# Side-chain replacements in a nanobody against a mycobacterial HIT protein

The target was a HIT domain-containing protein from Mycobacterium: MSESCVLCRTRDGGVPLPKVYKDDLVFAIDVPPDMPFYLGPVHFLVIPNKHVPSALYLTDDDAALAGRLFAVAAKLAREKGIANTGFRLVTNAGPDANQTVFHFHLHCIGGRKLRDEC

The starting binder was a nanobody, numbered sequentially along its chain: QVQLQESGGGLVQAGGSLRLSCAASGNIISRYPTGWYRQAPGKERELVASIYIRGTTGYADSVKGRFTISRDNAKNTVYLQMNSLKPEDTAVYYCAAFDPRTGNLFDFLQGRVDYWGQGTQVTVSS

The site combined a helix bearing target V6 with loops spanning G13 to K19 and P32 to F37, and a further loop residue, V101. The binder's CDR3 covered hydrophobic side chains, while its CDR2 and framework supplied hydrogen bonds and further packing. All structures and outcomes here were computed, and none was measured in an assay.

## Design 1: L105→A

Binder L105, in CDR3, rested against target L17, P32, M35 and F37. The predicted effect of L105→A on affinity was detrimental. The complex could not be placed reliably, probably because alanine left a hydrophobic hollow unfilled. The starting sequence remained the parent.

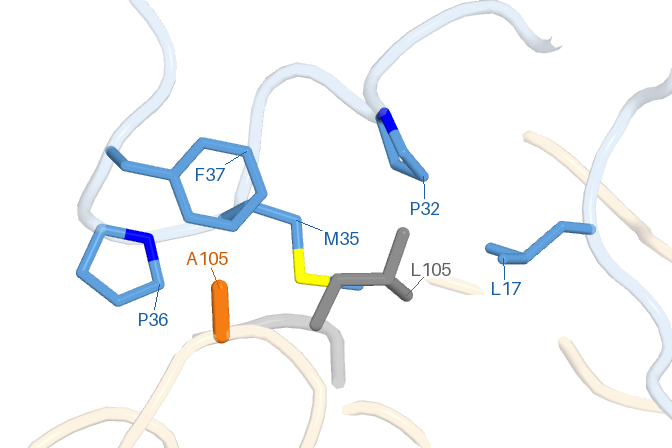
L105→A near target L17, P32, M35 and F37, with the old side chain gray, the new one orange and target residues blue. Each close-up shows one of several predicted models, with close polar atoms joined by dashes; a bond that most other predictions lack is treated as absent in the text.

## Design 2: Y52→I, L105→R, L109→V

Binder Y52 (CDR2) grazed target P16, L17 and D34, while L105 occupied its hollow and L109 (CDR3) met target V6 and L17. Together the replacements were a predicted loss for binding and were discarded. No dependable pose emerged; burying arginine's charge and shortening a leucine could both have contributed.

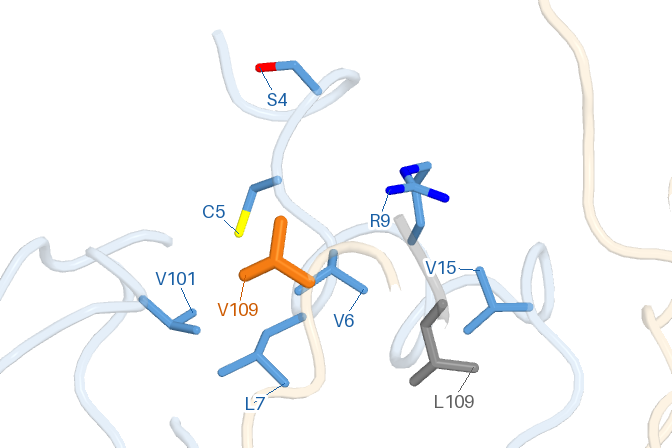
L109→V overlaid on the earlier pose, near target V6, L7 and V15.

## Design 3: I53→P, T56→S, L105→A

In CDR2, I53 touched target D34 and hydrogen-bonded to it through the backbone, whereas T56 had no steady contact. L105 still lay in its hollow. Modelled with the target, this variant was seemingly a stronger binder, and it became the parent sequence.

The pose shifted. Binder P53 and A105 only brushed the target, but S56 and R54 formed new hydrogen bonds to target D34, and R54 another to the target P33 backbone. CDR3 gave up some contacts with target V6, L7 and F37. Alanine at 105, unfavorable alone, was apparently acceptable once CDR2 gripped the aspartate differently.

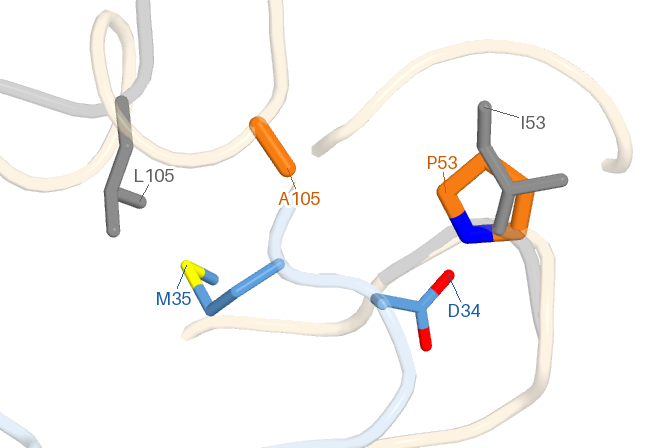
L105→A and I53→P near target D34 and M35, with the old binder laid onto the new pose.

## Design 4: Y52→G, F98→I, R101→K

Binder Y52 now leaned on target D34 and M35; F98 and R101, in CDR3, had no steady contacts. Introducing the three replacements gave a predicted improvement in binding, and all were kept.

Binder I98 and K101 made no steady contacts either, and G52 only skimmed target D34. However, binder G55 and S56 each gained a hydrogen bond with D34, although framework D61 lost target G13. Removing the ring may have let CDR2 settle closer, but that replacement was not tested alone.

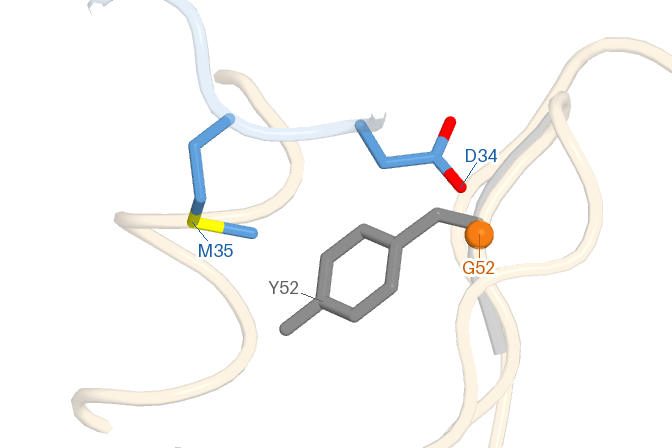
Y52→G beside target D34 and M35.

## Design 5: I28→S

Binder I28, in CDR1, made no steady contact with the target. The I28→S change increased the predicted affinity and joined the parent sequence. Serine made no contact either, yet binder D61 recovered its backbone hydrogen bond and packing with target G13. The contacts did not explain this indirect effect.

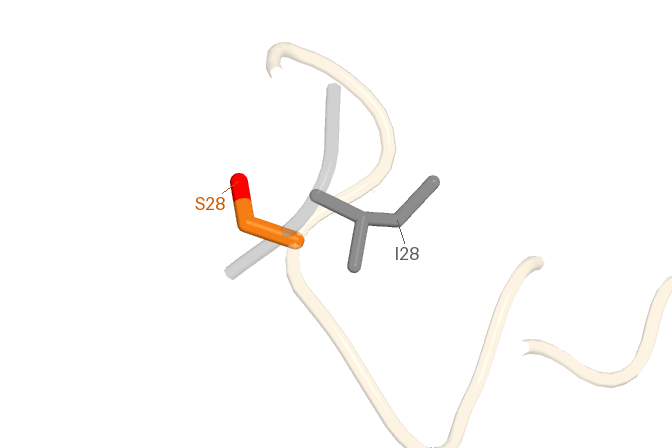
I28→S, with no target residue close enough to be drawn.

## Design 6: G52→Y, F106→L, L109→Q

Binder G52 skimmed target D34. In CDR3, F106 nestled among target V6, M35, P36, F37 and V101, and L109 met P16, L17 and M35. Against the parent sequence, the variant lost heavily on predicted affinity. Its placement was uncertain, plausibly because a smaller side chain and a polar one suited this greasy surface poorly.

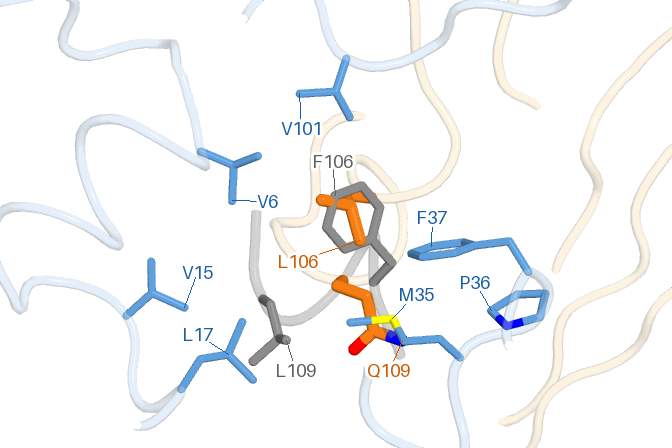
F106→L and L109→Q among target V6, L17, M35, F37 and V101.

## Design 7: G55→V, N104→I, A105→V

The binder's G55 backbone bonded to target D34, A105 touched the same residue, and N104 (CDR3) lay against target P36. The computed effect on affinity was strongly detrimental, and the parent stood. No reliable complex was found. Three β-branched side chains may have crowded or strained the loops.

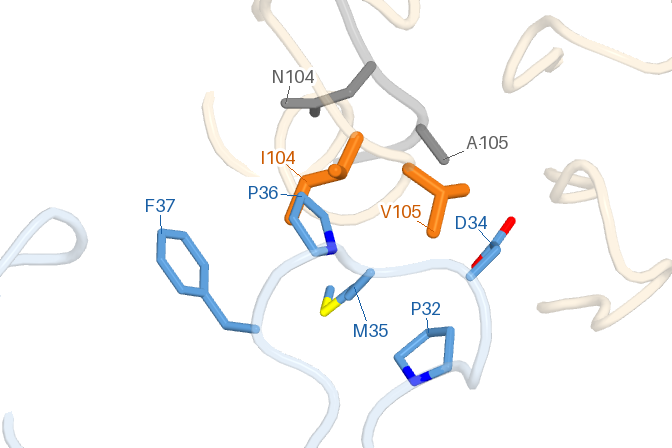
N104→I and A105→V near target D34, M35 and P36.

## Design 8: G52→S, R54→W, S56→G

Binder G52 lay at the edge of target D34, R54 held target P33 and D34, and S56 made several hydrogen bonds with D34. The combination was a large predicted loss for binding and was dropped. The pose became uncertain, perhaps because the serine hydroxyl and the arginine's positive charge both suited an aspartate.

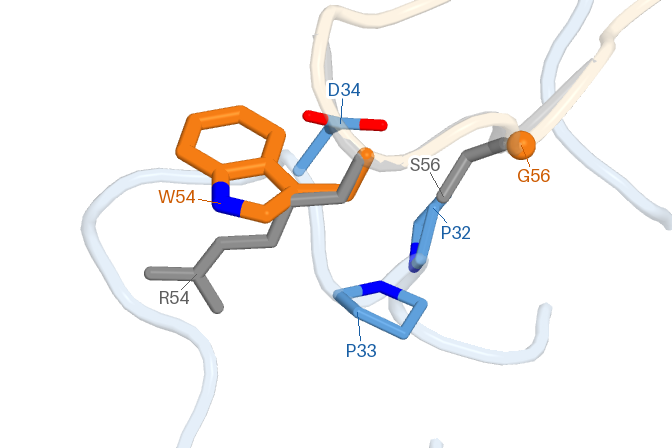
R54→W and S56→G overlaid on the earlier pose, near target P33 and D34.

## Design 9: S50→I, G55→N, S56→Y

Binder S50 (CDR2) grazed target P16, while G55 and S56 bonded to target D34. In the model this variant was seemingly a weaker binder, so it was not kept.

Binder I50 still only grazed P16, and N55 preserved the backbone bond. Y56 bonded to the target P16 backbone and touched P18, P32 and D34, while binder L109 reached target V15. Of serine's bonds to D34, however, only the one from the binder backbone survived. The added packing apparently did not compensate.

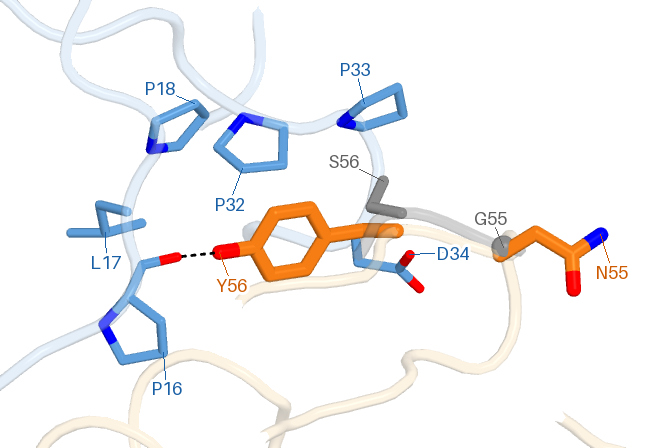
S56→Y and G55→N near target P16, P18, P32 and D34.

## Design 10: S56→R, Y59→F, F106→V

Binder S56 gripped target D34, Y59 (CDR2) brushed target P16, and F106 filled its hydrophobic pocket. Introducing these replacements brought a steep decline in predicted binding, leaving the parent unchanged. No pose was convincing. Arginine may have been too long for serine's place, and valine too short for phenylalanine's.

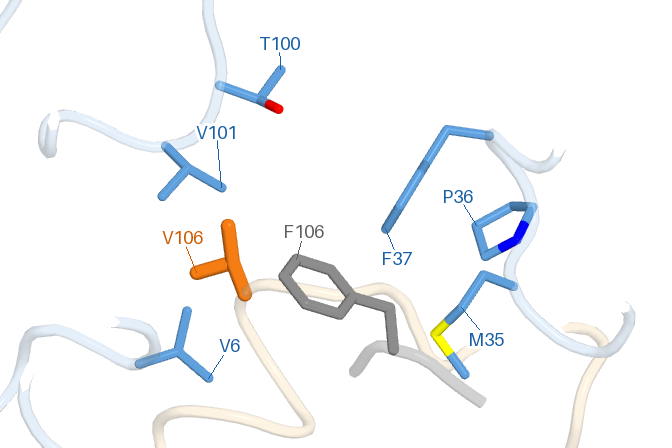
F106→V overlaid on the earlier pose, near target V6, M35, F37 and V101.

## Design 11: G52→Y, P53→V, N104→S

Binder G52 and P53 lightly touched target D34, and N104 met target P36. These changes decreased the predicted affinity and were set aside.

Binder Y52 lay against target D34 and M35, V53 made a backbone bond to D34, and S104 still met P36. Yet binder G55 and S56 lost the bonds gained in design 4, supporting the inference that a ring at 52 hindered their approach.

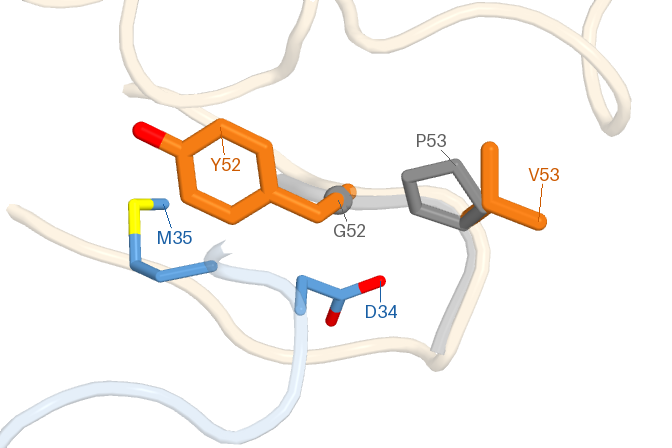
G52→Y and P53→V beside target D34 and M35.

## Design 12: R54→W, S56→Y, N104→V

Binder R54 and S56 clasped the target's P33–D34 segment, and N104 adjoined target P36. The variant lost to the parent sequence by a wide margin on computed affinity. Its docking was unresolved. Tyrosine at 56 had allowed a pose in design 9, so the accompanying replacements probably contributed.

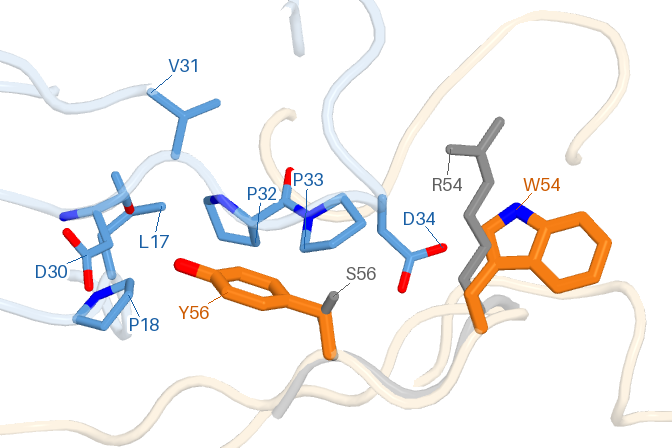
R54→W and S56→Y overlaid on the earlier pose, near target P32, P33 and D34.

## Design 13: S50→E, G52→Y, P53→F

Binder S50 made glancing contact with target P16, as G52 and P53 did with target D34. The predicted effect on affinity was severely detrimental, and the parent was retained. No trustworthy pose remained; two rings and an added negative charge may have disturbed CDR2 near the aspartate.

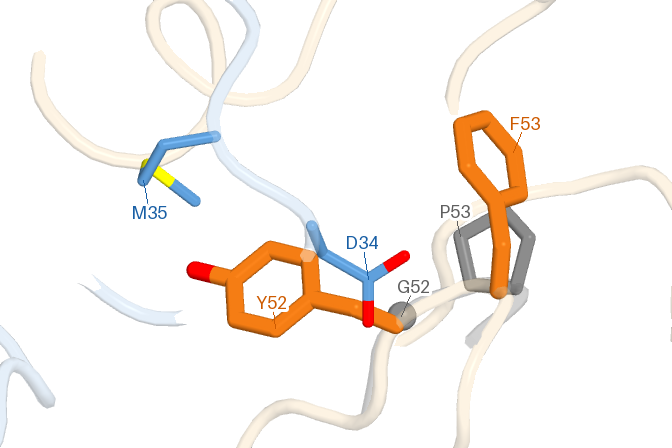
G52→Y and P53→F overlaid on the earlier pose, beside target D34 and M35.

## Design 14: S56→G, Y59→L, Q110→H

Binder S56 bonded to target D34, Y59 skimmed target P16, and Q110 (CDR3) touched target V6. This set was a major predicted loss for binding and was rejected. The complex was poorly defined. As in design 8, the missing serine hydroxyl was a plausible but unisolated cause.

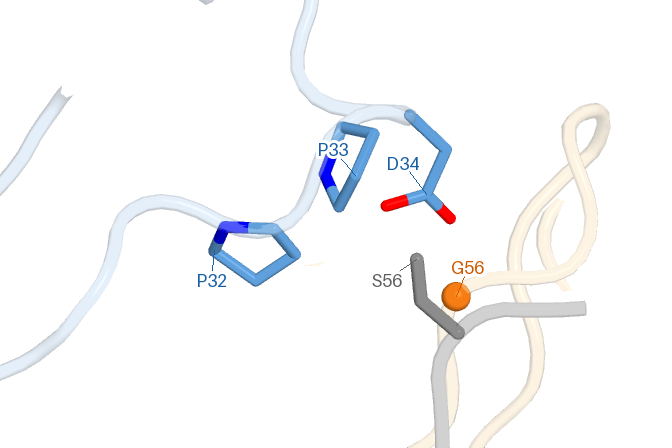
S56→G near target P32, P33 and D34.

## Design 15: S28→T, P33→S, F106→L

The binder's S28 and its own P33, both in CDR1, had no steady contacts, whereas F106 sat in its pocket. The modelled variant was seemingly a much weaker binder and was not adopted. It had no secure pose. Losing the ring was the most direct explanation, though altered CDR1 shape could also have mattered.

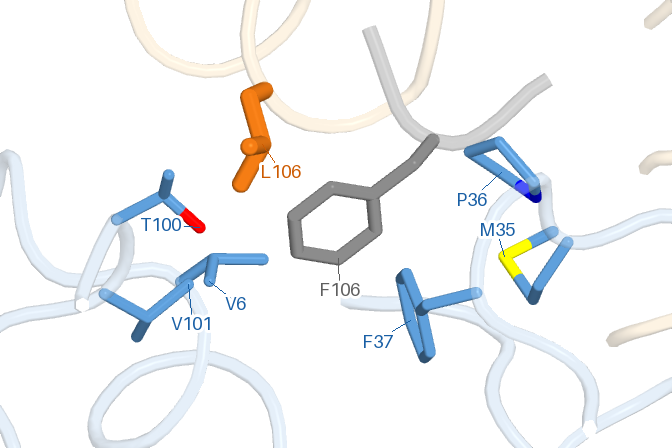
F106→L overlaid on the earlier pose, near target V6, M35, F37 and V101.

## Design 16: P53→E, G55→F, G58→P

In CDR2, P53 brushed target D34, G55 bonded to it, and G58 grazed target P16. Introducing the replacements gave a sharp decline in predicted binding, so the parent stayed. The binder could not be positioned with confidence. Glutamate may have repelled D34, and replacing two glycines may have distorted the loop.

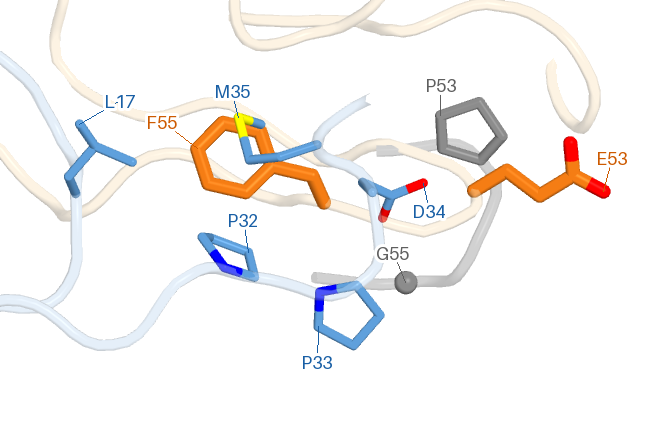
G55→F and P53→E overlaid on the earlier pose, near target P33, D34 and M35.

## The resulting sequence

Design 5 was the best overall, with a confidently modelled interface and far better predicted binding than the start. It carried I28→S, Y52→G, I53→P, T56→S, F98→I, R101→K and L105→A.

Its sequence was: QVQLQESGGGLVQAGGSLRLSCAASGNSISRYPTGWYRQAPGKERELVASIGPRGSTGYADSVKGRFTISRDNAKNTVYLQMNSLKPEDTAVYYCAAIDPKTGNAFDFLQGRVDYWGQGTQVTVSS

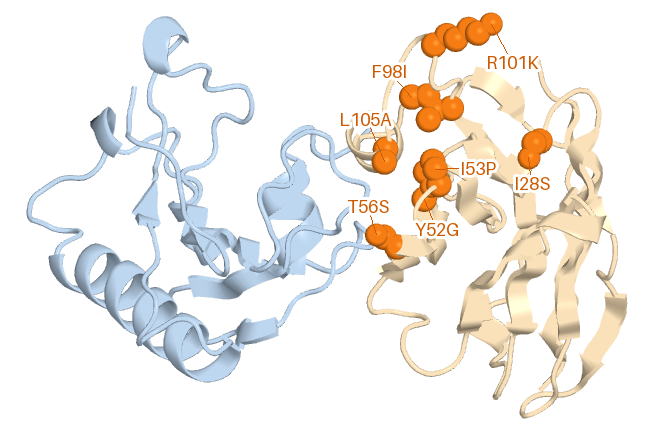
The final complex, with the target pale blue, the binder pale orange and side chains differing from the start as orange spheres.

## What the target asks of a binder

The predictions favored a compact CDR2 around target D34: glycine and proline at binder positions 52 and 53, then R54, G55 and S56 supplying backbone and hydroxyl hydrogen bonds. They also favored the aromatic F106 among target V6, M35, P36, F37 and V101, and the aliphatic L109 against target P16, L17 and M35. Binder N104 and Q110 flanked these contacts. In the framework, L47 covered target P16, and the acidic D61 bonded to the target G13 backbone and formed a salt bridge with K19.

The predictions disfavored designs that added bulk or negative charge to CDR2, replaced S56, shrank F106 or made position 109 polar, although these replacements were only tested in combinations. Binder position 105 depended on context: leucine was favored in the starting pose, while alanine served in the shifted one.